# Nanobody mutations against secondary thiamine-phosphate synthase enzyme

The target is a bacterial secondary thiamine-phosphate synthase enzyme: MEQIFSKLNFITNGEGFTDITDDLNLFIQKSNFDSGIFCLTSLHTSCSLTINENADPNVLKDLEKFIKSIVPYNCYTSLSKEREEIYYEHFQEGEDDMPAHIKTALTNTNLSLSFQKGRLILGTWQAIYLWEHRFSTKKRSISVHIIGKKKSSIYSSKQSQ

The starting nanobody, numbered sequentially along its chain: QVQLQESGGGLVQAGGSLRLSCTTSGRTFGIGRSSWFRQAPGEEREFVGAIISSSGNTYYADSVKGRFTISRDNAKNTFYLQMNSLKTEDTAVYYCAAYKRLPGEELREGEYYWGQGTQVTVSS

All structures and binding outcomes here are computational predictions, and none has been measured.

## Step 1: I52R

The binder's Ile52, in CDR2, rests against target Asp22 and Asp23. What happens when it becomes arginine?

Result: The mutation is expected to reduce affinity greatly, so the starting design remains the baseline. No reliable pose emerges. Although its charge complements the aspartates, arginine may be too long for this space.

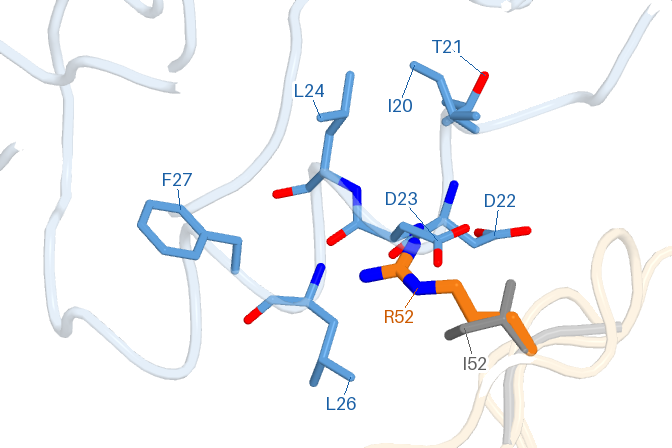
I52R is overlaid on the baseline pose, with the old side chain gray, the new one orange, and target residues including Asp22, Asp23 and Leu26 blue. Only one of the repeated predictions is pictured each time, with dashes for its possible hydrogen bonds; only those that persist from model to model count as bonds in the text.

## Step 2: Y59R/R108Y

CDR2 Tyr59 hydrogen-bonds to target Asp23 and touches Leu26, while CDR3 Arg108 bonds to the target backbone at Leu122 and Gln126. Can the two trade side chains?

Result: A large loss of affinity is expected, and the baseline stays. Without a dependable pose, neither mutation can be singled out.

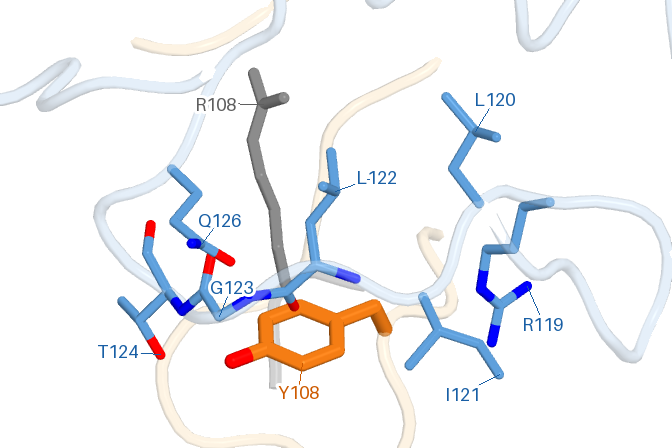
R108Y is overlaid on the baseline pose beside target Leu122, Thr124 and Gln126.

## Step 3: R33I/S55T

CDR1 Arg33 touches target Leu26 and hydrogen-bonds to Gln29. CDR2 Ser55 touches target Phe10 and bonds to Asp23. How do isoleucine and threonine fare in their places?

Result: Together they are expected to enhance affinity greatly, and both enter the baseline. Binder Ile33 lies against target Asp22 and Leu26, while binder Thr55 keeps serine's contacts and also nestles against target Ile20 and Asp23. The binder's Ala50 and Ile52 now reach target Leu26, and its Tyr59 reaches target Leu8. Closer nonpolar packing probably outweighs the salt bridge lost between binder Arg101 and target Asp22, though each mutation's share is unknown.

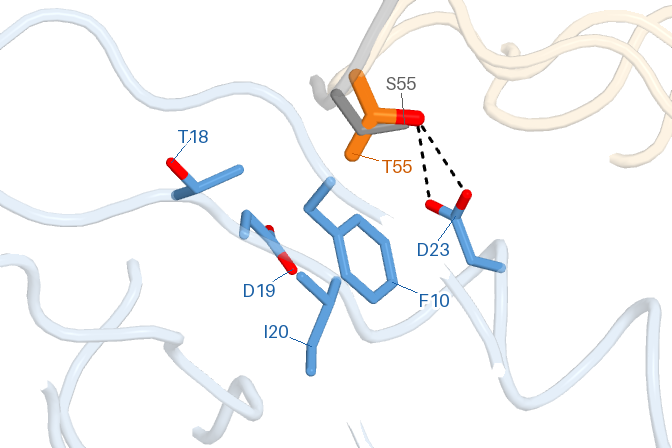
S55T is shown with target Phe10, Ile20 and Asp23.

## Step 4: Y59I

Binder Tyr59 now contacts target Leu8, Asp23 and Leu26, hydrogen-bonding to the aspartate. What does isoleucine do here?

Result: It is expected to reduce affinity sharply and is set aside. Of those target partners, only Leu26 remains. The shorter, branched side chain probably cannot replace the ring's reach or its hydroxyl.

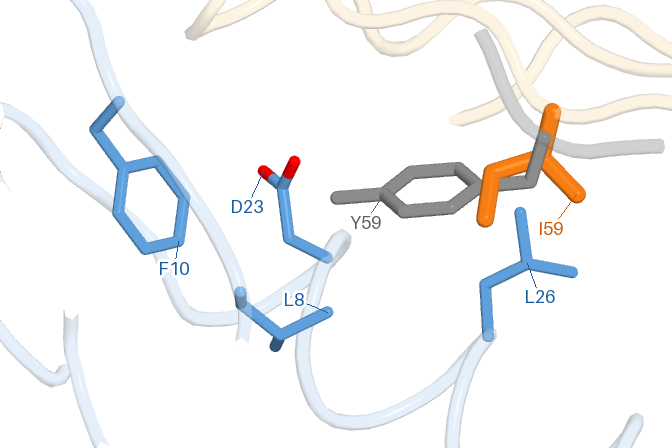
Y59I appears beside target Leu8, Asp23 and Leu26.

## Step 5: A50V/E106R

CDR2 Ala50 touches target Leu26, and CDR3 Glu106 uses its backbone to hydrogen-bond with target Thr124. What follows from enlarging the first and reversing the charge of the second?

Result: Predicted affinity falls steeply, and neither mutation is kept. The pose shifts, leaving binder Val50 just grazing target Leu26 and binder Arg106 without a stable partner. The binder's Ile33, Phe47 and Ile52 also lose that leucine. Crowding by valine or a disturbed CDR3 could be responsible.

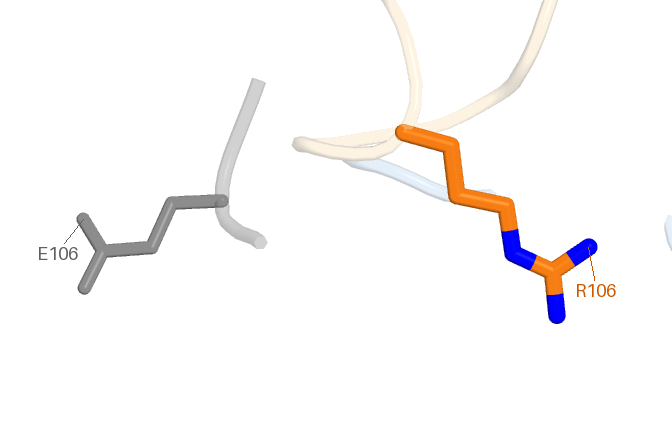
E106R is shown with the old binder overlaid on the new pose and no target residue near enough to draw.

## Step 6: S54N/N57H

In CDR2, Ser54 touches target Asp19 and hydrogen-bonds to its backbone. Binder Asn57 bonds to the target's Asn9 backbone and Asp23. How do larger polar residues compare?

Result: The pair is expected to reduce affinity greatly and is dropped. Binder Asn54 keeps the backbone bond but loses the packing. Binder His57 meets target Phe10 and still bonds to Asp23, but releases Asn9. Binder Thr55 also loses target Ile20, suggesting that the bulkier loop sits less snugly.

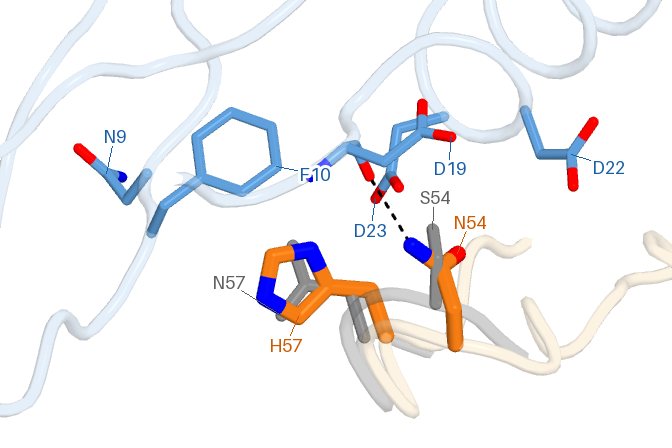
S54N/N57H is shown among target Asn9, Phe10, Asp19 and Asp23.

## Step 7: T55W

Binder Thr55 fits among target Phe10, Ile20 and Asp23, hydrogen-bonding to the last. What is the effect of tryptophan?

Result: Lower affinity is expected, so threonine stays. The indole keeps target Phe10 and Asp23 and trades Ile20 for Thr18. Its bulk seems to displace its neighbours, since binder Ser54 and Asn57 lose their bonds to the target backbone.

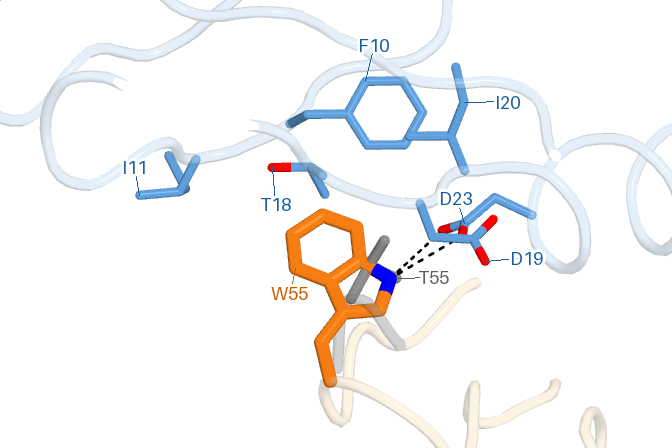
T55W appears with target Phe10, Thr18, Ile20 and Asp23.

## Step 8: T55D/N57M

Binder Thr55 and Asn57 both hydrogen-bond to target Asp23, and the asparagine also holds the backbone of target Asn9. What if they become aspartate and methionine?

Result: This combination is expected to reduce affinity severely, leaving the baseline unchanged. Binder Asp55 places a negative charge beside target Asp23, and binder Met57 only brushes target Asn9, Phe10 and Asp23. Repulsion and lost hydrogen bonds may both contribute.

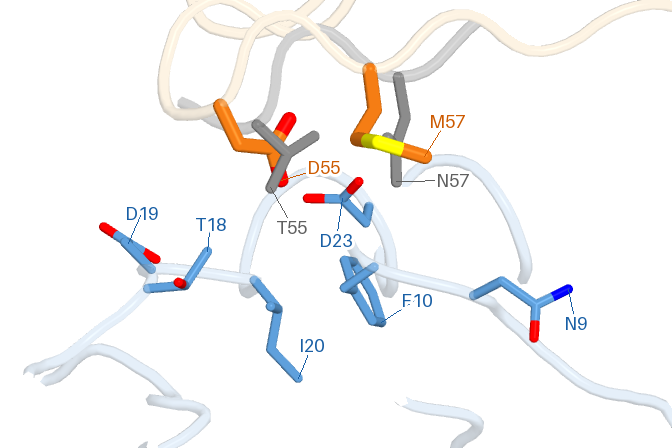
T55D/N57M is shown near target Asn9, Phe10 and Asp23.

## Step 9: G32R/Y59F

CDR1 Gly32 hardly reaches target Asp22, while binder Tyr59 hydrogen-bonds to target Asp23. What comes of adding an arginine and removing the tyrosine's hydroxyl?

Result: The pair is expected to reduce affinity and is not retained. Binder Arg32 forms a salt bridge with target Asp22. Binder Phe59 keeps the ring's contacts and adds target Phe27, but loses the hydrogen bond. The pose also moves, taking binder Ile33 and Ala50 off target Leu26. These losses may outweigh the gains, though the mutations' effects cannot be separated.

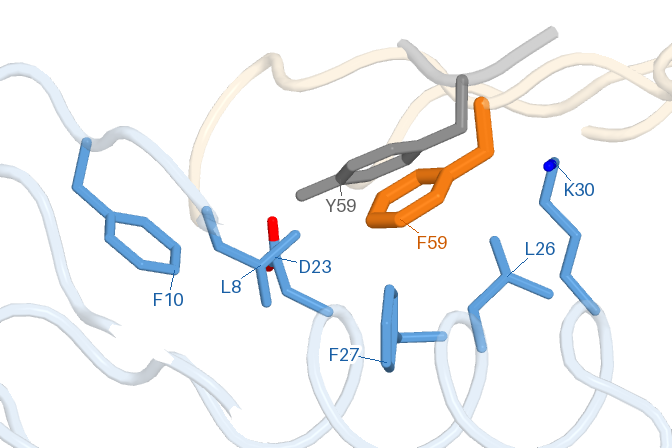
Y59F is shown with target Leu8, Asp23, Leu26 and Phe27.

## Step 10: Y59D

The ring of binder Tyr59 spans target Leu8, Asp23 and Leu26, with Lys30 nearby. How does aspartate fare?

Result: Expected affinity drops greatly, and tyrosine stays. Binder Asp59 forms a salt bridge with target Lys30 but gives up all the tyrosine's contacts. The ion pair is apparently poor compensation for them.

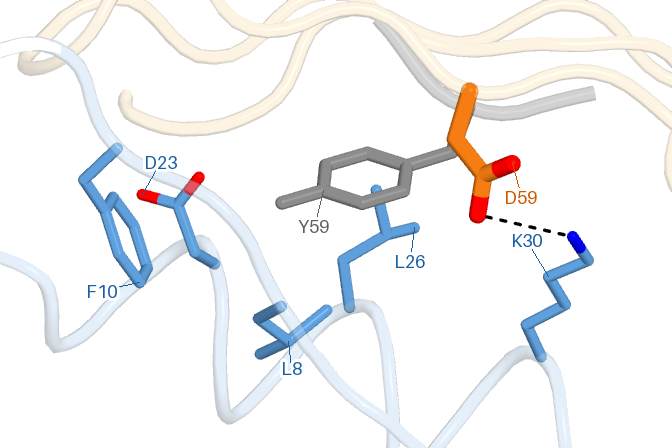
Y59D appears beside target Asp23, Leu26 and Lys30.

## Step 11: N57V

Binder Asn57 links the target's Asn9 backbone and Asp23 through hydrogen bonds. What does valine change?

Result: Valine is expected to reduce affinity, so the baseline holds. It leans on target Phe10, but its side chain cannot hydrogen-bond, which probably explains the loss.

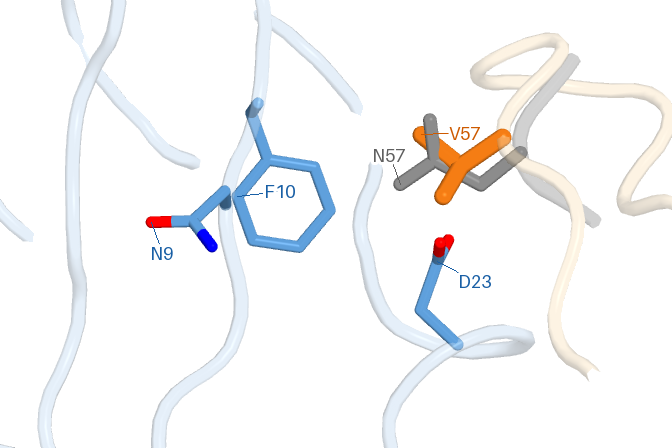
N57V is shown with target Asn9, Phe10 and Asp23.

## Step 12: Y59I/G110I

Binder Tyr59 contacts target Leu8, Asp23 and Leu26, whereas CDR3 Gly110 only skims target Arg119. What happens with isoleucine at both positions?

Result: Much weaker binding is predicted, and both are discarded. Binder Ile110 settles against target Arg119. Binder Ile59 touches target Leu26 and Lys30 but misses Leu8 and Asp23. Given step 4, Y59I is the likely cause, and the effect of G110I alone is unknown.

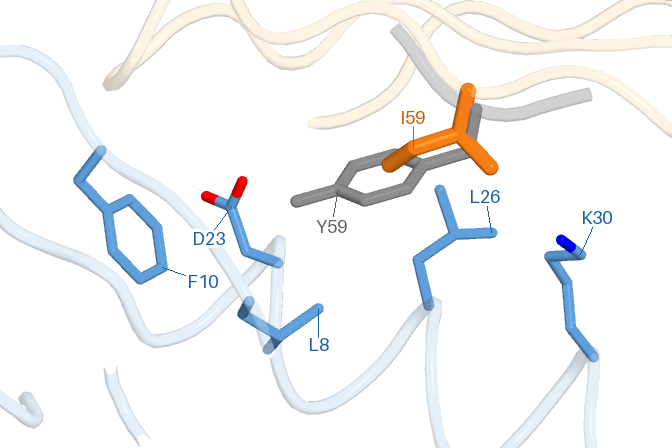
Y59I is shown near target Leu8, Asp23, Leu26 and Lys30.

## Step 13: G32H

Binder Gly32 makes only glancing contact with target Asp22. How does histidine compare?

Result: The mutation is expected to reduce affinity, and glycine remains. Histidine touches target Asp22 and hydrogen-bonds to it, while binder Gly104 loses a backbone bond to target Thr124. The local contacts do not explain the outcome; CDR1 may need glycine's flexibility.

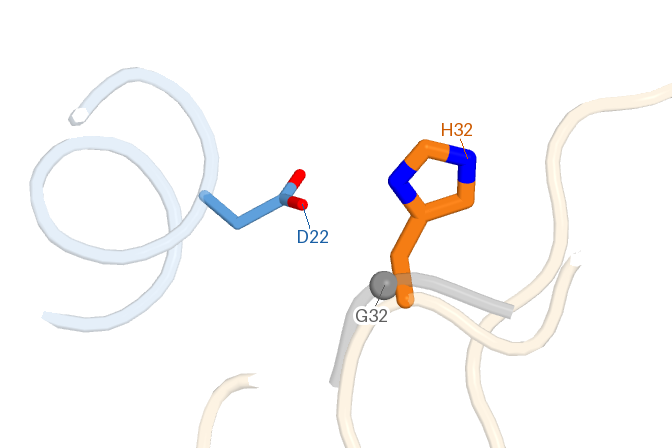
G32H appears next to target Asp22.

## Step 14: G110Y

Binder Gly110 lies at the edge of contact with target Arg119. What does a tyrosine do there?

Result: Tyrosine is expected to enhance affinity and joins the baseline. It lies against target Arg119 and hydrogen-bonds to target Asn25. Binder Tyr99 also gains a bond to target Gln29, as does the backbone of binder Glu105 to target Thr124. The ring plausibly fills unused space and steadies CDR3.

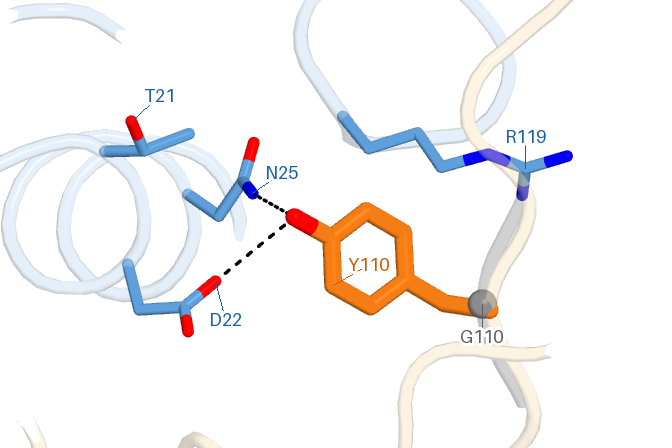
G110Y is shown with target Asn25 and Arg119.

## Step 15: R108S

Binder Arg108 pairs backbones with target Leu122, lies along Leu122 and Thr124, and bonds to the target's Gln126 backbone. What follows from shortening it to serine?

Result: A reduction in affinity is expected, so arginine is kept. The pose shifts, and serine bonds instead to target Asn25 and the Leu120 backbone. Binder Ile33 and Ala50 lose target Leu26, suggesting that the long side chain helps align CDR3 and the rest of the interface.

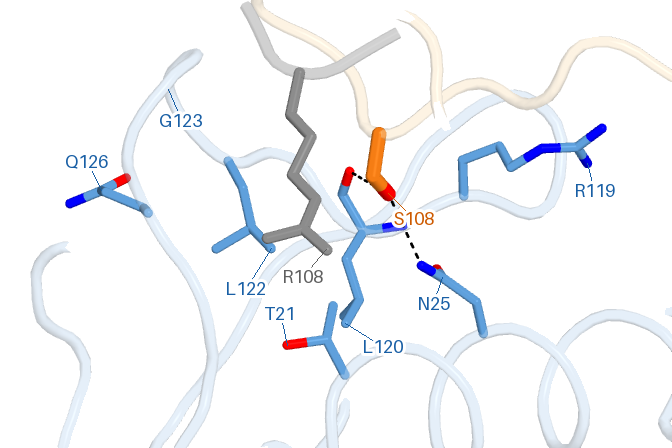
R108S is shown among target Asn25, Leu120, Leu122 and Gln126.

## What the predictions favor

The best design carries R33I/S55T/G110Y and is predicted to bind far more strongly than the start: QVQLQESGGGLVQAGGSLRLSCTTSGRTFGIGISSWFRQAPGEEREFVGAIISSTGNTYYADSVKGRFTISRDNAKNTFYLQMNSLKTEDTAVYYCAAYKRLPGEELREYEYYWGQGTQVTVSS

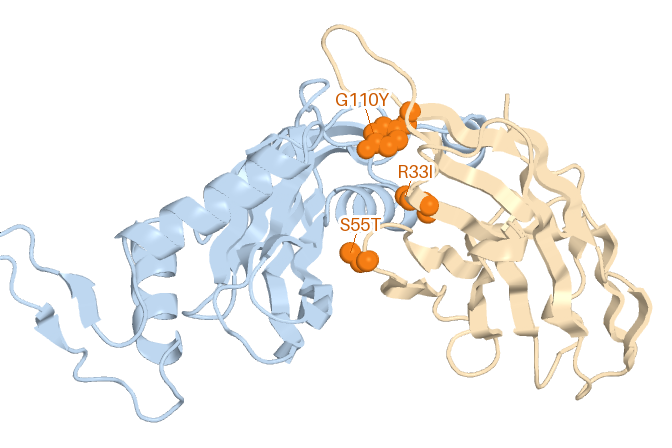
The final complex shows the target in pale blue and the binder in pale orange, with the R33I/S55T/G110Y side chains as orange spheres.

The predictions favor nonpolar cover over target Leu26, supplied by binder Ile33, Phe47, Ala50, Ile52 and Tyr59. Around target Asp23, they favor neutral hydrogen-bond donors on the binder: a compact threonine at 55, an asparagine at 57 that also reaches the target backbone, and a tyrosine at 59 offering both ring and hydroxyl. Small binder Ser54 holds target Asp19.

In CDR3, the favored arrangement has the backbone of binder residues 104 to 108 bonding to target Thr124 and Leu122, with a long arginine at 108. Binder Glu109 pairs with target Arg119, and binder Tyr110 spans that arginine and target Asn25.

The predictions argue against arginine at binder position 52, bulk at 32 or 55, nonpolar residues at 57, negative charge beside target Asp23, and replacing binder Tyr59. They favor preserving close packing and existing hydrogen bonds over trading them for a new salt bridge.